Changes to a minibinder against Caldimonas FliJ

The target was the flagellar protein FliJ from Caldimonas, possibly a single domain of it.

Target sequence: MHPSLQPLMLALEVAERDRDQAQSTVLRLRHQMEAAQSQARQLEDYRRDYQQRWGERFQTQGSVQIMHCYHGFMSRLDQAGTHQQAAVQRIQHHLDQAVQVLREREMRAASIRKLIERRQNEIDKARSRQEQKLTDEQASRIAWARRAAGSNDLAIA

Starting binder sequence: MDEEDEEEDFYPPPPSLLRLLRQQARDARDAGDDERAAQLLIIIPDMVEQFDDFAYYIRRSRRR

This is the structural model for those sequences.
């Protein structure tokens, strides 16, 4: 490995580790979001089922005491649903932030990879030019020696 | 008698609902939202009491 690449390779290793940590955070928050949304749907399903099963019945056949119990229960279900929607919103906010951090770490790693590629190309081009220069110098020496030898051949002849 | 048996299917909260509410309270505490956790822990016994009251009043209304 060319010595000029070693600092960039170290920087890339750090940037990729940082990206991997950010990705783990996103994955954990996505799992938390899925669970929180499932709980929100279950609460809404319970609320809707109870309203359908009990609401019509208590309006036609219920006493004042039964109606108070029904409204108290439905109010508590609504409160639990509101709390769960707030939890979903908090997790969404944290997930949005974590996704932004991940994007920033990905861009940093990609930028370092491009710098490494460019530096490697510069090293390769410099090597190719040096090898071509040595080859051209060798060819010039051979052509010069052949002319000199041909002149000597004519003098001998 | 027949109406009493039929209506009892409507009253107890399903155990899965009570487990869901307890999990919701645990999640709130784990997130550091002590106010929400406390409010949810009040909701659970209140809902159980509401269902017990439903069954009591329904059975009394049928016996008339």
């Amino acid at each position: 490995m060319h010595p000029s690449l070693q600092p960039l390779m170290l920087a890339l290793e750090v940037a990729e580790r940082d990206r991997d940590q950010a990705q783990s955070t996103v994955l954990r928050l996505r799992h938390q979001m899925e669970a929180a949304q499932s709980q929100a749907r279950q609460l809404e399903d319970y609320r809707r089922d109870y309203q359908q099963r009990w609401g019509e019945r208590f309006q036609t056949q219920g006493s004042v005491q039964i109606m108070h119990c029904y409204h108290g229960f439905m109010s508590r279900l609504d409160q639990a649903g509101t709390h769960q929607q707030a939890a979903v919103q908090r997790i969404q906010h944290h997930l949005d932030q974590a996704v932004q951090v991940l994007r920033e770490r990905e861009m940093r790693a990609a930028s370092i990879r491009k710098l490494i590629e460019r530096r490697q190309n510069e090293i390769d081009k410099a090597r190719s030019r040096q090898e071509q220069k040595l080859t051209d110098e060798q060819a010039s020496r051979i052509a010069w020696a052949r002319r000199a030898a041909g002149s000597n051949d004519l003098a001998i002849a | 008698m027949d109406e009493e048996d039929e209506e009892e299917d409507f009253y107890p909260p399903p155990p899965s609902l009570l487990r869901l509410l307890r999990q919701q309270a645990r999640d709130a505490r784990d997130a550091g939202d002590d106010e929400r956790a406390a409010q949810l822990l009040i909701i659970i016994p209140d809902m159980v009491e509401q269902f017990d009251d439903f069954a009591y009043y329904i059975r009394r209304s049928r016996r008339r």

Every structure and binding outcome described here came from computation, not from experimental measurement.

Variant 1. Consider Leu21→Tyr, Phe54→Ser and Tyr57→Val in the binder. Relative to the parent, here the starting design, predicted affinity was lowered. In the parent's third helix, Phe54 had rested against the target's Trp54 and Cys69, and Tyr57 against its Gln65 and Cys69. Leu21, in the second helix, had only grazed the target. The variant could not be placed reliably, so its contacts were unknown. A small, polar serine would cover a hydrophobic patch poorly, which may have mattered, but the three effects could not be separated. The parent was kept.

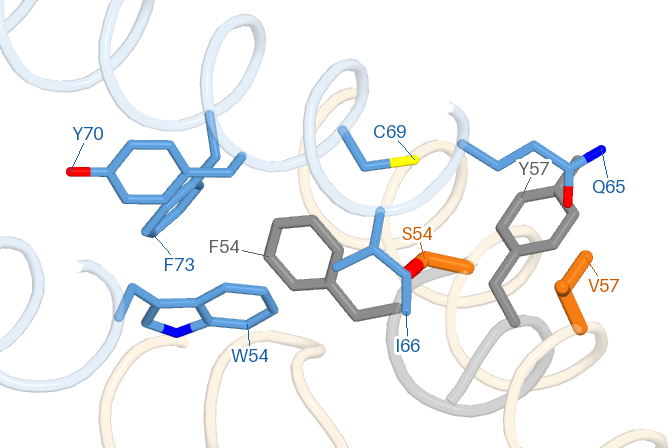
Phe54→Ser and Tyr57→Val near the target's Trp54, Gln65 and Cys69, with old side chains in gray, new ones in orange and target residues in blue. In every panel, a dashed line is a polar contact in that particular model; the text counts only contacts that most of the models share.

Variant 2. For the binder in complex with FliJ, the combination of Glu3→Gln, Tyr11→Phe and Asp46→Glu was predicted to enhance affinity. Asp46, in the third helix, had formed a salt bridge with the target's Arg76. Glu46 kept the bridge and also packed against that arginine, plausibly thanks to its extra methylene. Gln3 just brushed the target's Arg57, and position 11 made no lasting contact before or after. Although the binder's Pro14 and Leu17 each lost some packing, and no single change could be credited, all three were carried into the new parent.

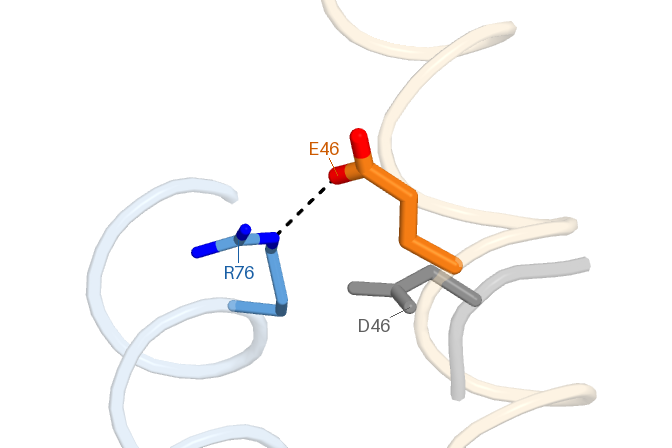
Asp46→Glu beside the target's Arg76.

Variant 3. What Pro12→Ala, Leu17→Ile and Ser61→Thr did was reduce predicted binding. Leu17, in the binder's second helix, had packed against the target's Tyr46, whereas Pro12 and Ser61 had been marginal to the interface. No dependable model of the new complex emerged. Isoleucine branches closer to the backbone than leucine and may have fitted the tyrosine less well, though removing a proline could also have loosened the loop before that helix. The changes were dropped.

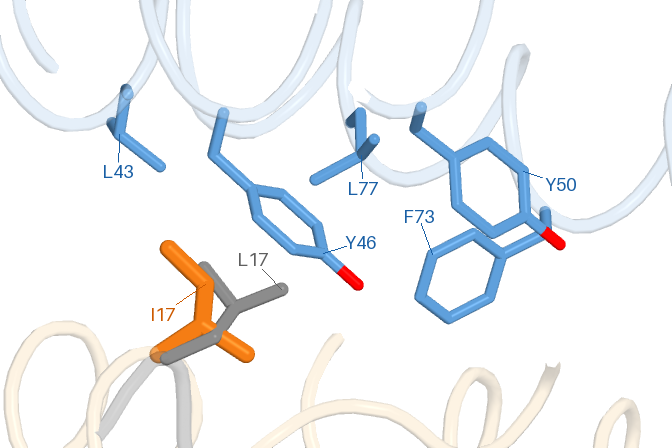
Leu17→Ile among the target's Leu43, Tyr46, Tyr50, Phe73 and Leu77.

Variant 4. With Asp9→Arg and Leu17→Met, the binder's computed affinity fell below the parent's. Leu17 had packed on the target's Tyr46. Met17 did so too, made a backbone hydrogen bond to it, and reached the target's Tyr50 and Phe73, so lost contact at this position did not explain the result. In the first helix, Asp9 had made no steady contact, but Arg9 lay close to the target's Arg53. Repulsion between these positive charges was one possible cause, and the cost of ordering a flexible methionine was another. The parent stayed.

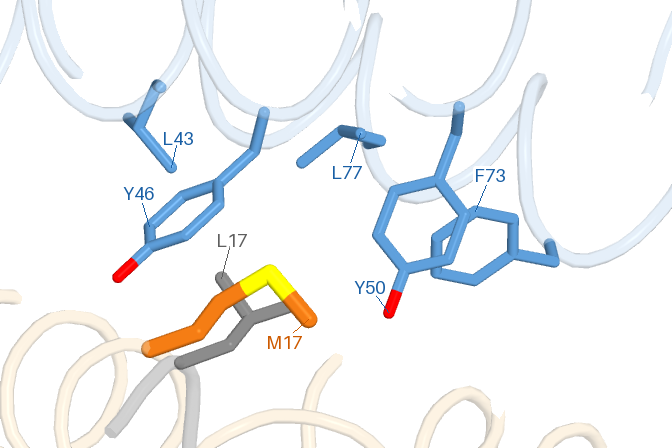
Leu17→Met with the target's Tyr46, Tyr50 and Phe73.

Variant 5. In the modelled complex, the pair Pro14→Glu and Gln50→Tyr was affinity-enhancing. Pro14, in the binder's loop, had made only glancing contact with the target's Tyr46 and Tyr50. Glu14 hydrogen-bonded to that Tyr50 and formed a salt bridge with Arg53, despite lying near the target's negatively charged Asp49. In the third helix, Gln50 had packed on the target's Gly72, and the binder's new tyrosine extended this to Phe73 and Arg76. Glycine leaves room on a helix surface that a flat ring can fill, which probably suited the site. The binder's Leu17 and Phe54 also gained packing. Either change could have driven the gain, and both entered the parent.

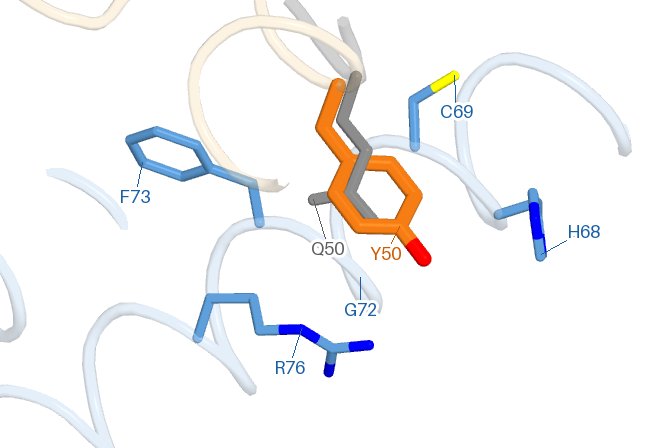
Gln50→Tyr beside the target's Gly72, Phe73 and Arg76.

Variant 6. Together, Leu20→Ala and Ile43→Val sharply reduced predicted binding. Leu20, in the binder's second helix, had nestled among the target's Gln39, Gln42, Leu43 and Tyr46, while Ile43, in the third, had lain against Arg76. The variant had no trustworthy placement on the target. Both changes removed hydrophobic bulk, and alanine in particular would probably have left a gap where the leucine had sat. Neither was retained.

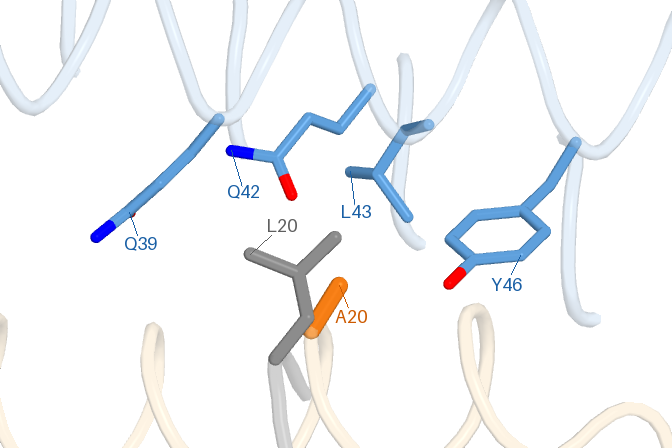
Leu20→Ala, laid onto the parent's pose, with the target's Gln39, Gln42, Leu43 and Tyr46.

Variant 7. Consider Leu17→Ser with Glu46→Thr. Against the parent, predicted affinity was greatly lowered. The binder's Leu17 had packed on the target's Tyr46 and Tyr50 and made a backbone hydrogen bond to the former. Its Glu46 had packed and paired with the target's Arg76. The new binding arrangement was too uncertain to read. Serine offers aromatic rings little surface, and threonine cannot form a salt bridge, so two separate anchors were probably weakened at once. The parent was unchanged.

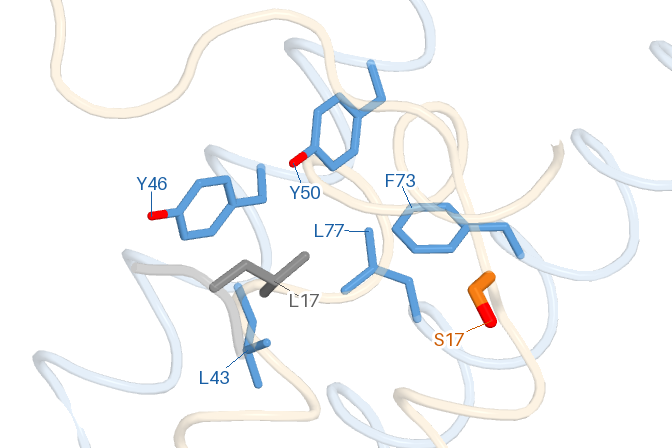
Leu17→Ser, overlaid on the parent's pose, near the target's Tyr46 and Tyr50.

Variant 8. The variant carrying Glu14→Asp, Glu46→Arg and Phe54→Met was predicted to be affinity-reducing. The shorter Asp14 packed on the target's Tyr46 but lost the glutamate's links to Tyr50 and Arg53. Arg46 replaced the salt bridge to the target's Arg76 with a like-charge pairing. Phe54 had covered the target's Phe58, Ile66, Cys69 and Tyr70, and Met54 kept Cys69 and Tyr70 while trading the others for Phe73. The binder's Ser16 and Leu17 also lost their hydrogen bonds to the target's Tyr46. The charge reversal was a likely contributor among several, and the variant was set aside.

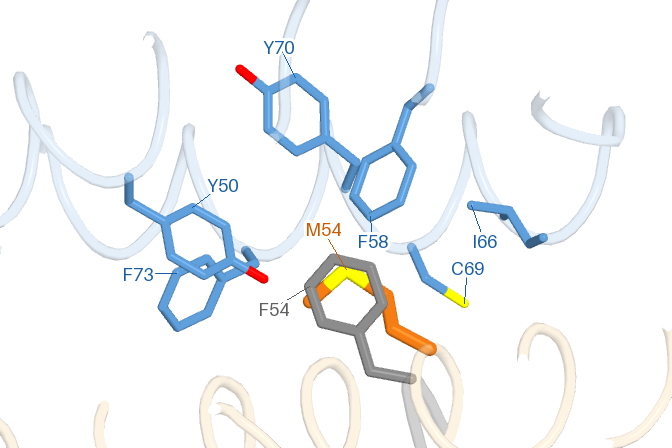
Phe54→Met among the target's Phe58, Ile66, Cys69, Tyr70 and Phe73.

Variant 9. The effect of Glu7→Gln and Phe54→Trp was a steep drop in computed binding. The binder adopted a different pose. Its Trp54 left the hydrophobic patch that Phe54 had occupied and lay against the target's Asp45, Tyr46 and Asp49, hydrogen-bonding to Asp49. Gln7 skimmed the target's Gln39, where Glu7 had made no steady contact. The larger indole may not have fitted the original site. Together with the serine and methionine variants, this suggested a preference for phenylalanine's size and shape. The parent was retained.

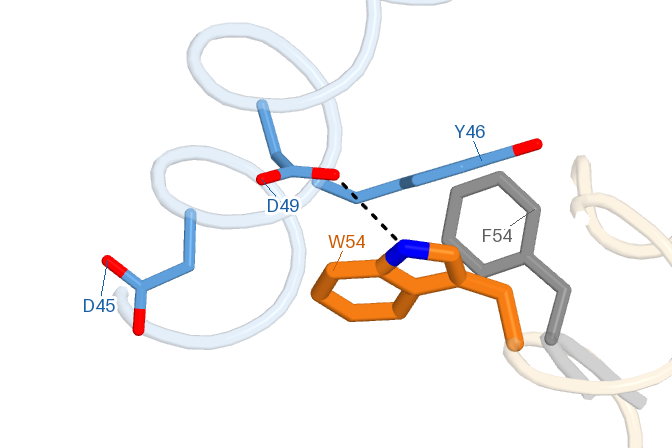
Phe54→Trp, with the old binder laid onto the new pose, beside the target's Asp45, Tyr46 and Asp49.

Variant 10. With Glu7→Trp, Leu17→Met and Gln39→Arg, the binder's expected affinity was far below the parent's. Its Gln39, in the third helix, had packed against and hydrogen-bonded to the target's His83. Leu17 had engaged the target's Tyr46 and Tyr50, and Glu7 had had no regular partner. This complex could not be modelled with confidence. Met17 had been accommodated in variant 4, so the bulky tryptophan or the charged arginine may have added to the disruption. None of the changes was kept.

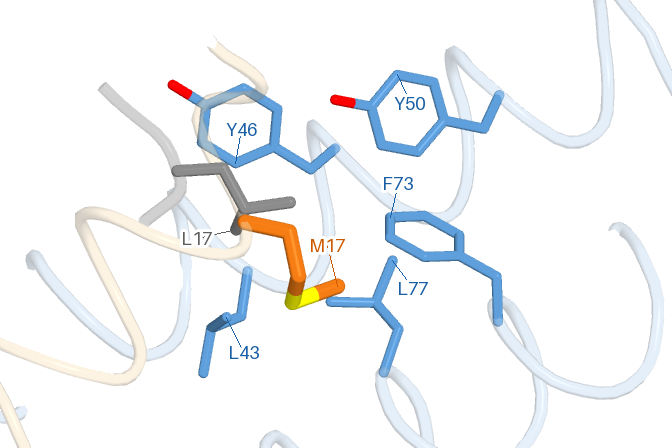
Leu17→Met, superimposed on the parent's pose, near the target's Tyr46, Tyr50 and Phe73.

Variant 11. For the modelled complex, Pro13→Leu with Tyr57→Glu was strongly affinity-enhancing. In the binder's loop, Leu13 packed on the target's Phe73, as the proline had. Tyr57 had touched the target's Gln65, Ile66 and Cys69, whereas Glu57 touched only Gln65. Elsewhere, the binder's Asp33 gained packing on the target's Arg90, and Glu46 lost its packing on Arg76. These contacts did not account for so large a gain. Leucine may have let the loop settle better, or glutamate may have suited a partly exposed position. This variant became the parent.

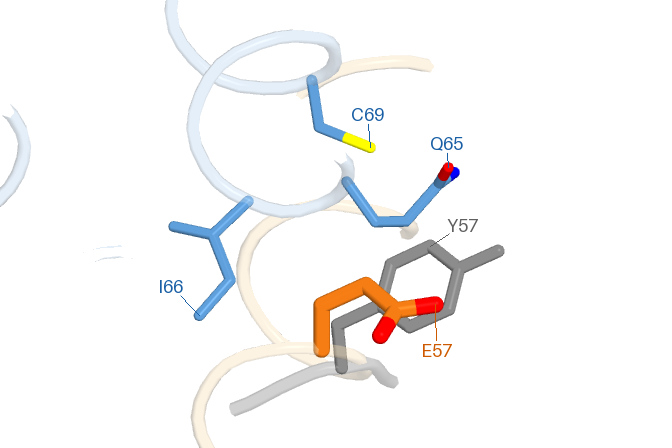
Tyr57→Glu beside the target's Gln65, Ile66 and Cys69.

Variant 12. What Leu17→Ile, Arg36→Thr and Met47→Leu did was cut predicted binding severely. Ile17 still packed on the target's Tyr46, but lost the backbone hydrogen bond and exchanged contact with Leu77 for Leu43. Nearby, the binder's Ser16 lost its hydrogen bond to that tyrosine, and Leu20 lost packing on Leu43 and Tyr46, suggesting that the second helix sat less well. In the third helix, Thr36 still touched the target's His83 but lacked the arginine's hydrogen bonds to its side chain and backbone. Leu47 preserved the methionine's contacts with the target's Phe73, Arg76 and Leu77, making it the least obvious cause. The parent stayed.

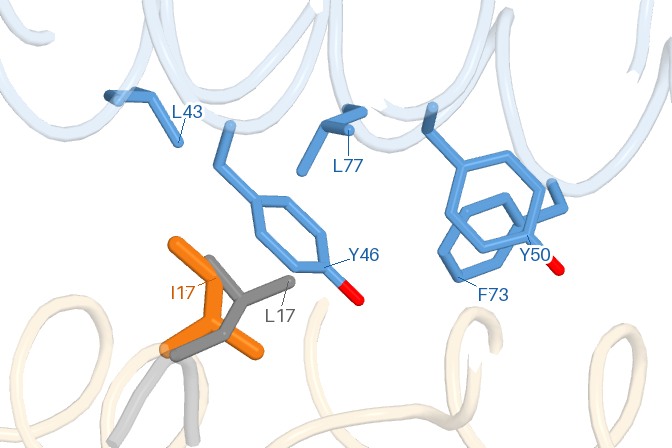
Leu17→Ile with the target's Leu43, Tyr46 and Leu77.

Variant 13. Consider Asp9→Glu and Ser61→Glu. Predicted affinity was neither appreciably raised nor lowered. Unlike Asp9, Glu9 packed on the target's Trp54, and the binder's Phe10 gained contact there too. Ser61, late in the third helix, had hardly reached the target's Ile66, while Glu61 packed against it and hydrogen-bonded to Ser63. Such peripheral contacts may have been too exposed to water to add much. The changes were not carried forward.

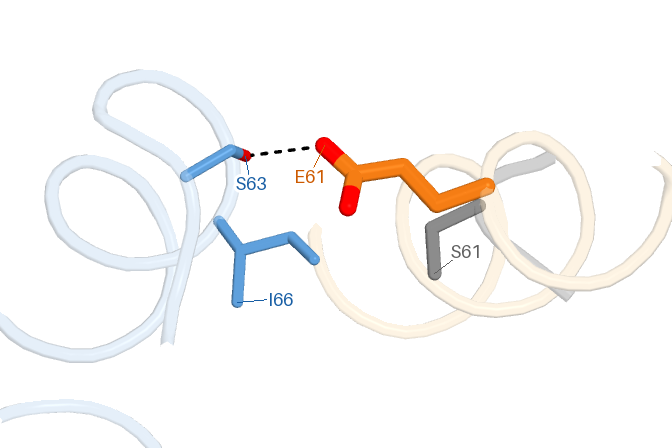
Ser61→Glu beside the target's Ser63 and Ile66.

Variant 14. The set Gln39→Glu, Ile43→Gln and Glu57→Ala, all in the binder's third helix, was predicted to reduce affinity greatly. Glu39 gave up the glutamine's packing on the target's His83. Gln43 still lay against the target's Arg76 but hydrogen-bonded to Gln79 where isoleucine had packed on it. Ala57 kept contact with the target's Gln65 and added Ile66. Despite small gains elsewhere, the binder's Asp27 and Ala31 lost hydrogen bonds to the target's Gln39 and Arg90, respectively. Added charge and polarity at positions 39 and 43 may have unsettled that end of the interface. The parent was kept.

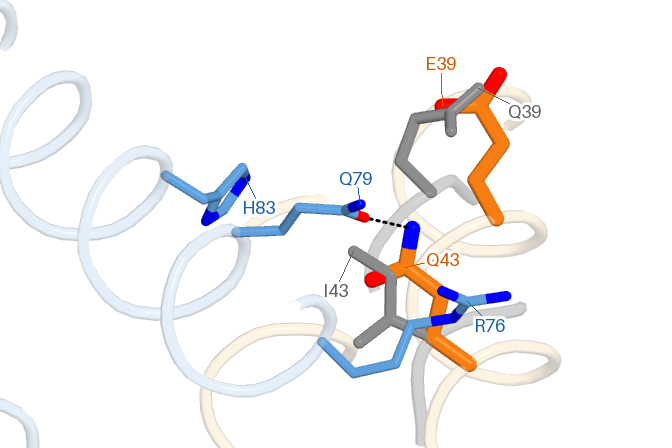
Ile43→Gln and Gln39→Glu near the target's Arg76, Gln79 and His83.

Variant 15. Combined, Asp27→Ser, Arg36→Thr and Tyr50→Glu weakened computed binding by a wide margin. The shorter Ser27, in the second helix, lost the aspartate's hydrogen bond to the target's Gln39, and Thr36 again lacked the arginine's hydrogen bonds to His83. Glu50 kept the tyrosine's contact with the target's Gly72 and Phe73 and formed a salt bridge with Arg76, but no longer reached Cys69. The binder's Ala31 and Asp33 also lost contacts with the target's Arg90. The new salt bridge apparently could not offset these losses, and the changes were discarded.

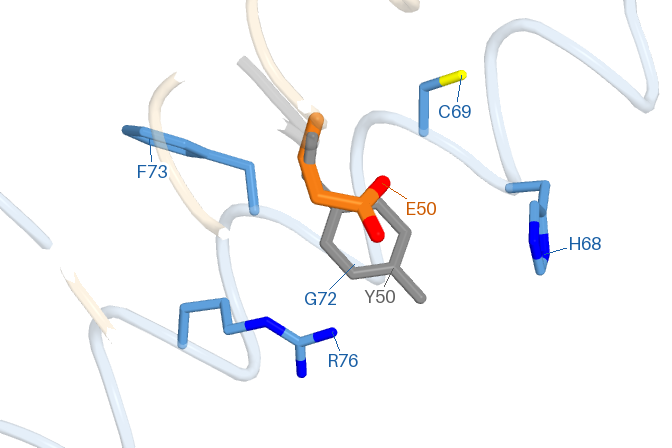
Tyr50→Glu with the target's Cys69, Gly72, Phe73 and Arg76.

Variant 16. With Phe10→Ile and Ser61→Glu, predicted affinity remained about level with the parent's. Ile10, in the first helix, packed on the target's Trp54, where Phe10 had had no steady contact. Glu61 again went beyond the serine's faint contact, packing on the target's Ile66 and hydrogen-bonding to Ser63. As in variant 13, extra contacts at this edge brought no clear benefit, and the parent was retained.

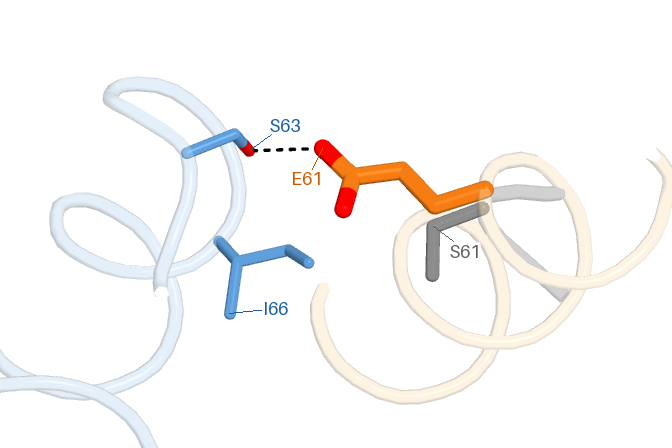
Ser61→Glu with the target's Ser63 and Ile66.

The best design was variant 11, which carried Glu3→Gln, Tyr11→Phe, Pro13→Leu, Pro14→Glu, Asp46→Glu, Gln50→Tyr and Tyr57→Glu. Its interface was modelled confidently, and its predicted binding was far stronger than that of the starting design.

Final binder sequence: MDQEDEEEDFFPLEPSLLRLLRQQARDARDAGDDERAAQLLIIIPEMVEYFDDFAYEIRRSRRR

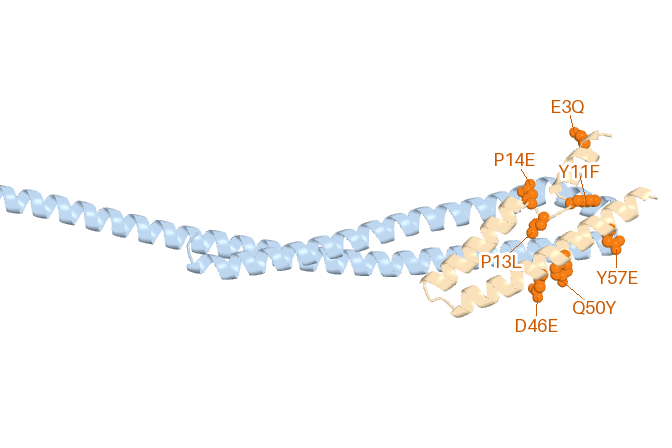
The whole final complex, with the target in pale blue, the binder in pale orange and the side chains that differ from the start as orange spheres.

Because changes always came in groups, the preferences at individual positions were inferences. The predictions favored a hydrophobic core matched in shape to the target's helices. On the binder, this meant leucines at 17 and 20 against the target's Tyr46, Ile43 along Arg76, Met47 against Phe73 and Leu77, a tyrosine at 50 over Gly72, and phenylalanine at 54 in the patch formed by Trp54, Phe58, Ile66, Cys69 and Tyr70. Leu13 and Glu57 were favored as a pair. The binder's Glu14 was also part of a gain, although in the final model it packed on the target's Tyr46 and no longer bridged to Arg53.

Around that core, the predictions favored polar side chains able to reach their partners: the binder's Glu46 for the target's Arg76, Arg36 and a neutral Gln39 for His83, Asp33 for Arg90, Asp27 for the target's Gln39, Gln24 for Gln84, and Ser16 for Tyr46. They disfavored variants that replaced the binder's Leu17 or Phe54, even with other hydrophobic residues, that shrank Leu20 or Arg36, that made Ile43 smaller or polar, or that put positive charge beside the target's Arg53 or Arg76. Added peripheral contacts from binder positions 9, 10 and 61 offered no clear predicted gain.